The target was protein CBR-LIPS-9, from Chromadorea.

Target sequence: MTRILQLALSTFLISFVSSKFTPDFSQWLADYYGPMVRNQIERLDLGPNGSFGGKKNRNDSLTNQPLIIVHGVSDTAGEKPTWAAQWFRKEGKYKDNEIYSTTYFNGAQGNPLKWIEYSMKCEYVKQVRSLIVAVRLYTGRNVDVIGFSLGVPVSRKAILGGRCVDTGEYLGGPLTRVVDTYVGVAGPNRGASPQLGPLSVPACALSITPICNSVNGLYSGNCPAQSEFLQDINKYAHYEGQYTYSIYTQKDQMVGYTVCGQLTSPLPGQTGQRVYTDKNHDQVFDDTHDVQLRMIRDHVVI

Starting minibinder sequence: SELEKRLNKVKLSDDVALDQLTAIVDELEEKMNELYAEFAEDSDMSDAEFERRFFAIDRLIVFANAGGPRVKAQ

The predicted pose of the binder on its target:
């Protein structure tokens, strides 16, 4: 009896933490777009970690603007985005129907050697874009977007629209008017220069691996050259929303601080930024949700 | 609209489905470009009307784009 009760409680808590789209949102996606768009962004192939968000009942109201969280390399909606959503629900007073996320790529890594297999494929950009458009139409509200790590350039392209640099596919027009506040956290917007102790490593000076390729990777060789993807997202300023912010750290061991003599994380034309001197790559996201919330809610940098 | 009807008629199992989806999306891009040009020139178009027309186009692009890669996989 006691073990069965403890298992039931644990199962309930796990389901609460990560539970894919609600039945209402899943059904709305199928009815409005058809099952292909639903399958694209619900990611039932990843079980409960593939996505989250939605109303309990169609007519439920929102208090806060819907928030979309875009994960980074080797992550799923059920990991960092879910942990962030717990903070925003508890401390930010967000309802369950006000925070959304999906998973691009296969999601289940945690192996740094497999990170080199990631590139910013049109398929991933389309998944993020589909979620932003879907949430806007489903809720009737403009949205806020937080990107983390690789999720920053991916979500920036999803908002920018236009054509994917790798496939030429047309994404649609800019979603700038749909996004109120965009926050890019630890984004490798001009490439990555991982830190090995006190040394900065020019990891993408060559275009050998998918993550560093010169089309849709983080290539930043022959300074100040950038991949076609990075050039595309940096061509225009201030398109990611009405208010645009970056949060980053001088001690980012994965993305680095500067690449080719330029700060890699700031957004062209950004409204503001918060820079740390002593947080690592994960801490700059996990430990700054209060800063993220103030940017989103009050449009101030604390 | 005529583009929505054409999009709904695409059978993902057909050999030509990818070409059909691509052609429809190219026409949707033209409609999107026309909307932006009209909005820039028509000071009377409200933000709400622009957004309505924007999503009338963009939702079809989202739908078509979800079908394109899967047509090849089938």

All structures and outcomes described here were computed by a structure prediction model rather than measured, and real binding may differ.

The first mutant carried Y36M, in helix 2 of the binder, and relative to its parent, the starting design, the computed effect on binding was positive. The tyrosine had rested against target P174 and hydrogen-bonded to its backbone. Methionine gave up that bond but lay along both G173 and P174, suggesting that a flexible nonpolar chain fitted this target loop better. Contacts also shifted elsewhere, with binder R59 gaining a hydrogen bond to the backbone of target Y32. This mutant became the parent.

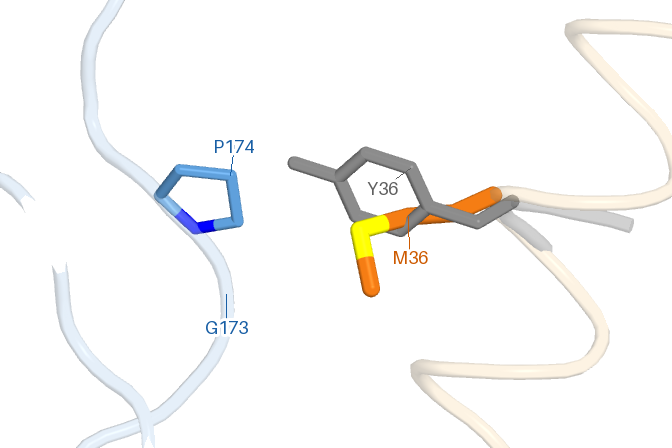
Y36M is shown beside target G173 and P174, with the old side chain in gray, the new one in orange and target residues in blue. Here and below, any dashes link polar atoms that lie close in one sampled model; only those that persist from model to model count as bonds in the text.

F39W, also in helix 2, was predicted to make the design a looser binder than the parent. Both phenylalanine and tryptophan leaned on target R177, so the contacts did not explain the loss. The larger indole ring may have been harder to accommodate, and F39 was retained.

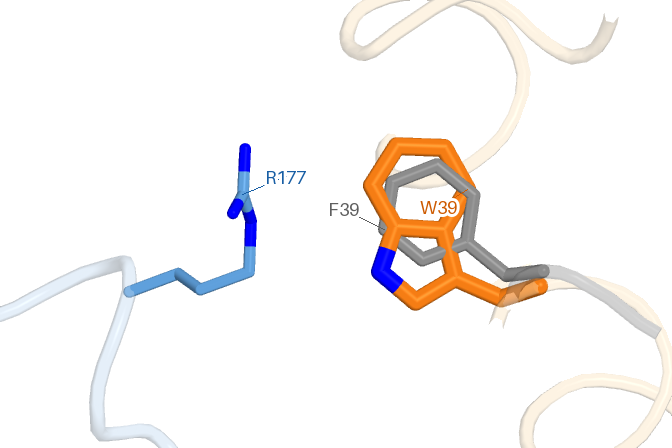
F39W is shown with target R177.

For the mutant combining N33Y in helix 2 with N65D in helix 3, the modelled affinity declined. Binder N33 had only grazed target Y170, and the tyrosine found no lasting partner. Binder N65 had hydrogen-bonded to the backbone of Y170, whereas aspartate lost that bond and brought a negative charge near target E169. Exchanging an amide for a repelled carboxylate seemed the likelier cause, although the replacements were not tested separately. Neither was kept.

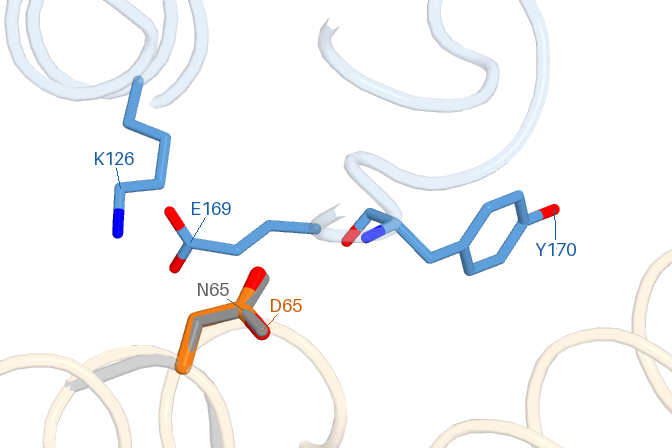
N65D is shown among target K126, E169 and Y170.

The computed effect of F55Y and I61D together, both in helix 3, was strongly negative for binding. Tyrosine at 55 touched the same nonpolar target residues as phenylalanine (V133, L137 and V178), and aspartate at 61 remained against target Y170. Binder R70 also lost contact with target M36. Each replacement put a polar group where a hydrophobic one had sat, and the cost of stripping water from either could have contributed. The parent was unchanged.

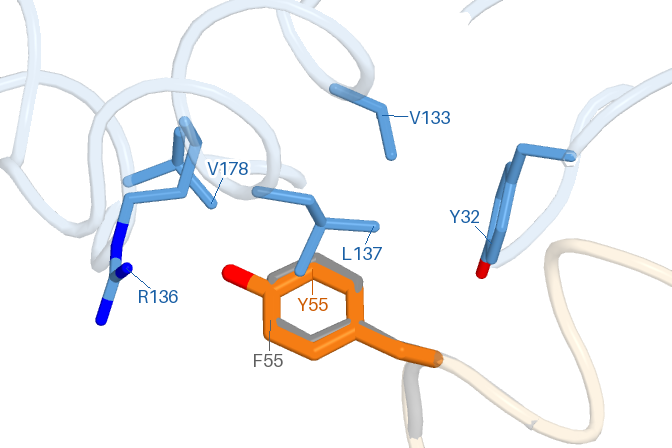
F55Y is shown with target Y32, V133, R136, L137 and V178.

R70I, near the end of helix 3, was expected to leave the binder neither tighter nor looser than the parent. Arginine had lain against target M36, while isoleucine made no consistent contact with the target. The arginine's contact therefore appeared to be worth little. The replacement was not carried forward.

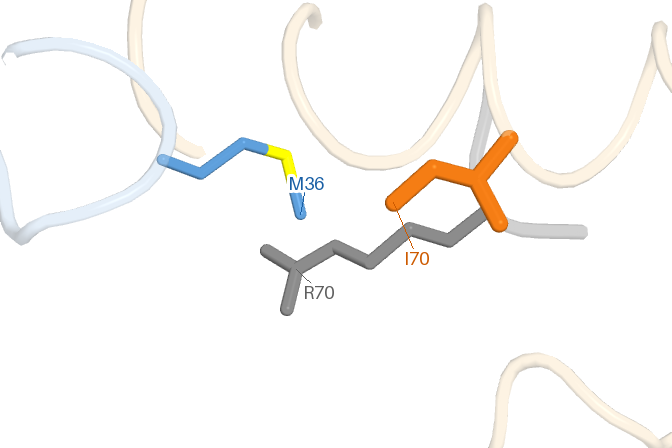
R70I is shown with target M36.

For the E51D mutant, altered in helix 3, the predicted affinity fell. Glutamate had formed salt bridges with both R136 and R177 of the target, but aspartate, one methylene shorter, reached only R177. Several other contacts rearranged, and binder F39 came away from R177. Because the charge was conserved, the result suggested that reach mattered in this parent. E51 stayed.

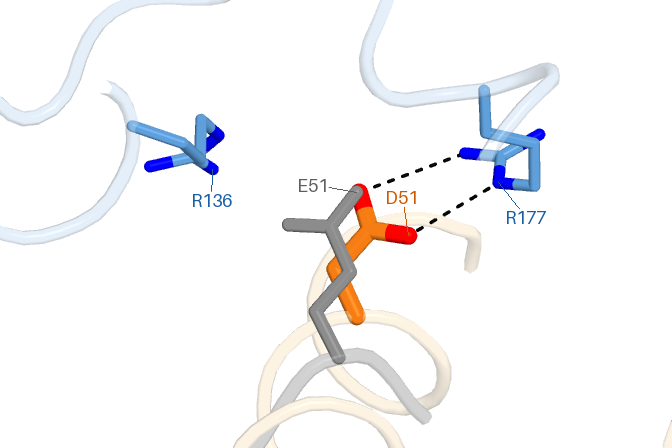
E51D is shown with target R136 and R177.

Pairing E29I in helix 2 with F63L in helix 3 gave a computed effect on binding that was flat. Isoleucine preserved the contact with target Y170 but could not replace the glutamate's salt bridge to target R163, and binder D26 lost its own bridge to that arginine. Leucine at 63 met target Y33, as phenylalanine had. Exposed salt bridges often contribute little because water competes for the charges, though opposing effects of the two replacements could also have cancelled. Neither was adopted.

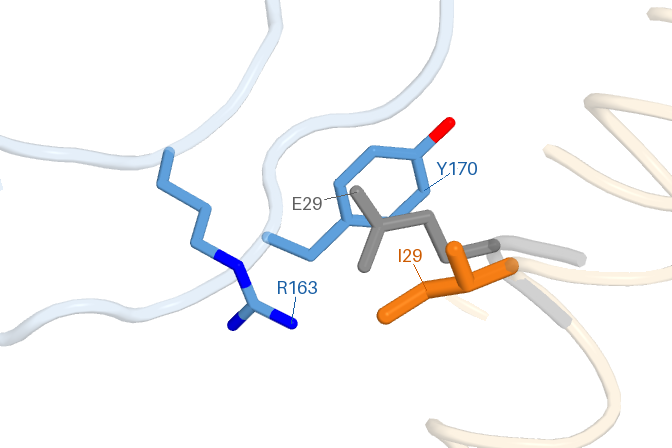
E29I is shown beside target R163 and Y170.

F54Q and R59Y, both in helix 3, were predicted to make a far looser binder than the parent. Binder F54 had covered G173 and L175 in a target loop, while binder R59 had lain against target Y32 and hydrogen-bonded to its backbone. The mutant could not be placed reliably on the target, so its new contacts were unknown. Loss of the aromatic surface, the arginine's hydrogen bond or both may have been responsible. The pair was discarded.

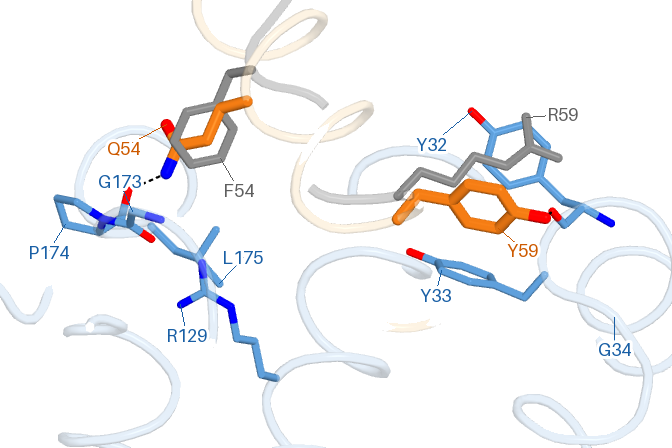
F54Q and R59Y are shown with target Y32, Y33, G34, R129, G173, P174 and L175.

For the P69T mutant, changed late in helix 3, the modelled affinity improved. Proline had made no persistent contact with the target, and threonine only brushed target K126, too little to account for the gain. Proline lacks the backbone amide hydrogen needed for regular helical bonding, so its removal may have helped this end of the helix settle. This mutant became the new parent.

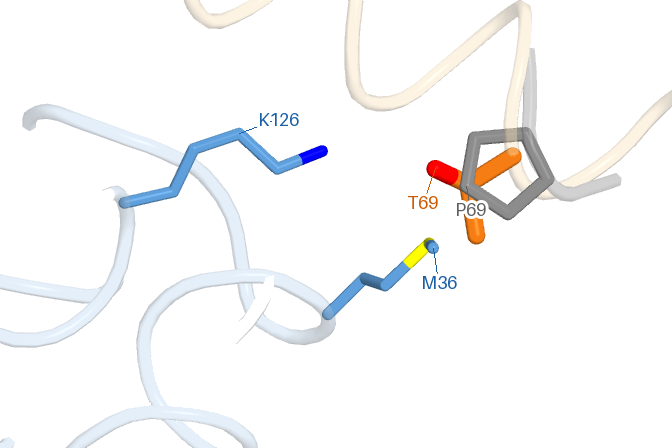
P69T is shown with target M36 and K126.

Against that parent, the computed effect of D26E in helix 2 with R59L in helix 3 was negative for binding. Aspartate at 26 had formed a salt bridge with target R163, which the longer glutamate scarcely touched. Leucine at 59 contacted target Y32 and Y33, but its side chain could not supply the arginine's hydrogen bond to the Y32 backbone. Two polar interactions thus disappeared at once, and either might have mattered. Both original residues were retained.

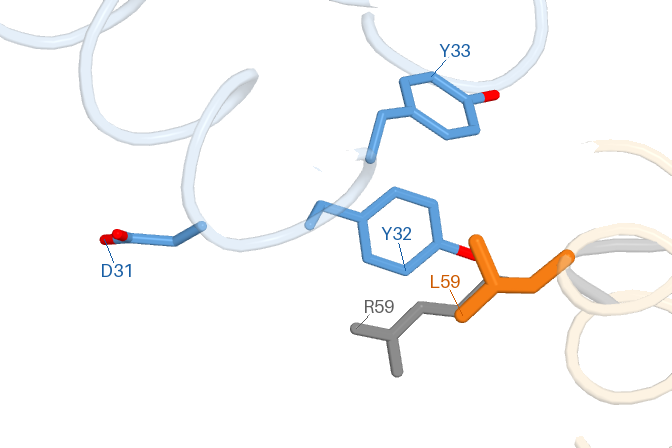
R59L is shown with target D31, Y32 and Y33.

F63M and R70V, both in helix 3, were expected to make the design a tighter binder than the parent. Methionine took over the phenylalanine's contact with target Y33, and valine took over the arginine's contact with target M36. With the partners unchanged, the contacts offered no clear explanation. A pliable methionine may have fitted the aromatic ring more closely, or a small nonpolar valine may have suited the target methionine, but neither could be credited alone. Both passed into the new parent.

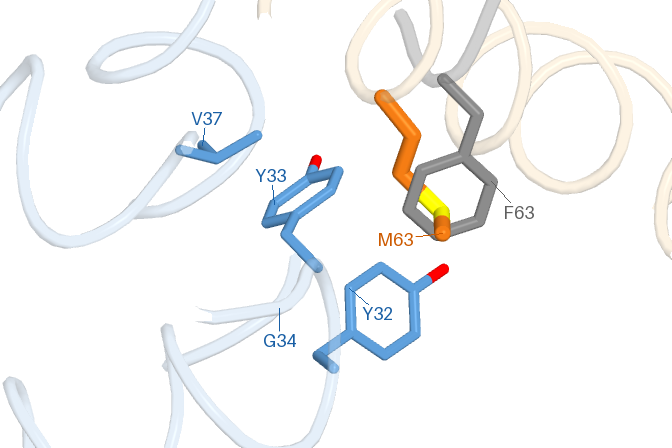
F63M is shown among target Y32, Y33, G34 and V37.

For the T69S mutant, in helix 3, the predicted affinity held steady. In the current parent, binder T69 hydrogen-bonded to target K126 and also rested against target Q40 and E123. Serine kept the hydrogen bond and lost the other two contacts, implying that the threonine methyl group was dispensable. The result was also consistent with the earlier gain having come from removing proline. T69 remained.

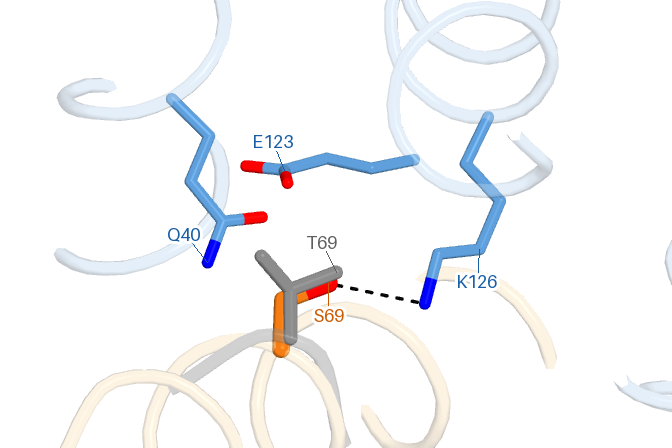
T69S is shown with target Q40, E123 and K126.

The computed effect of E51D combined with K72R, both in helix 3, was neutral for binding. As before, aspartate at 51 kept the salt bridge to target R177 and lost the one to R136. Arginine at 72 preserved the lysine's salt bridge to target E169 and added packing against T167 and E169. Since E51D alone had been unfavorable, this packing may have compensated, although the parent had also changed in the meantime. The pair was not kept.

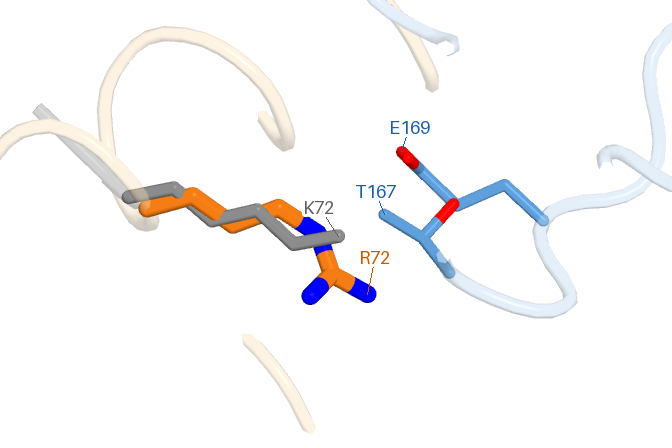
K72R is shown beside target T167 and E169.

V62I, in the middle of helix 3, was predicted to make binding neither tighter nor looser. Valine had touched target Y33 and V37, and isoleucine reached S130 and V133 as well, while binder F55 lost its contact with target R136. The site apparently had room for another carbon but gave no net reward for it. The parent kept V62.

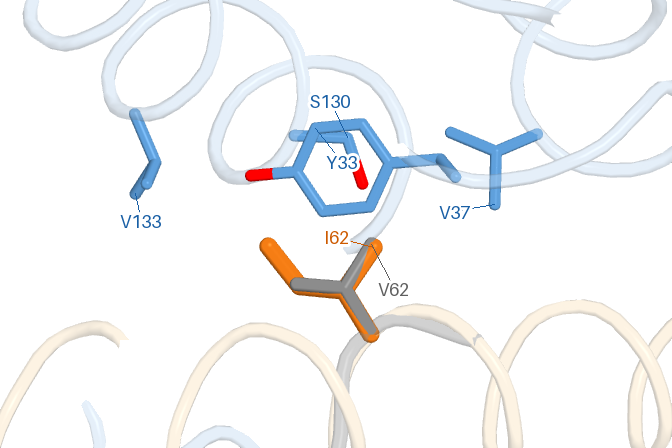
V62I is shown among target Y33, V37, S130 and V133.

For the E29L mutant, in helix 2, the modelled affinity was essentially unchanged. Leucine stayed against target Y170 while forfeiting the glutamate's salt bridge to target R163, as isoleucine had done. Made alone, this replacement gave clearer evidence that binder position 29 did not need a charge. It was not carried forward.

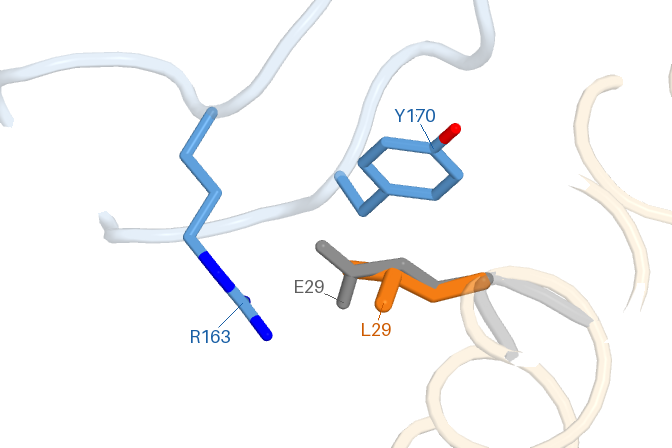
E29L is shown with target R163 and Y170.

The best design overall carried Y36M, F63M, P69T and R70V. Its predicted binding was far better than that of the starting design, and its interface was modelled with confidence.

Final sequence: SELEKRLNKVKLSDDVALDQLTAIVDELEEKMNELMAEFAEDSDMSDAEFERRFFAIDRLIVMANAGGTVVKAQ

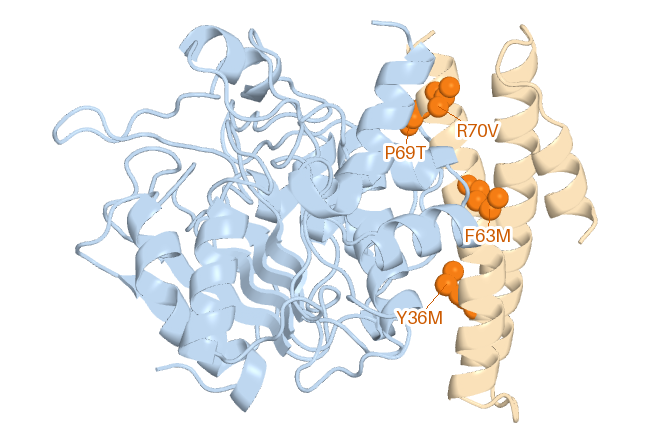
The whole final complex is shown with the target in pale blue, the binder in pale orange and the side chains that differ from the start as orange spheres.

Taken together, the predictions favored a binder that laid hydrophobic side chains from helix 3 across the target: F54 on target G173 and L175, F55 on target V133, L137 and V178, I61 on target Y170, and valine or isoleucine at 62 on target Y33 and V37. They preferred methionine to tyrosine at binder position 36, phenylalanine to tryptophan at 39, and methionine at 63 together with valine at 70. Around this core, the favored designs had a glutamate at 51 long enough to reach target R136 and R177, and an aspartate at 26 facing target R163. They also had R59 and N65 hydrogen-bonded to the target backbone, and a small hydroxyl-bearing residue at 69 near target K126. Binder position 29 accepted either glutamate or an aliphatic side chain against target Y170.

The predictions disfavored proline at binder position 69 and, as a lone replacement, a shorter acid at 51. Judged only from paired replacements, they also argued against a negative charge at 65 beside target E169, and against giving up the polar contacts at 26 and 59. The largest predicted losses came from the two mutants that included polar replacements at binder positions 54, 55 or 61, which appeared best left hydrophobic.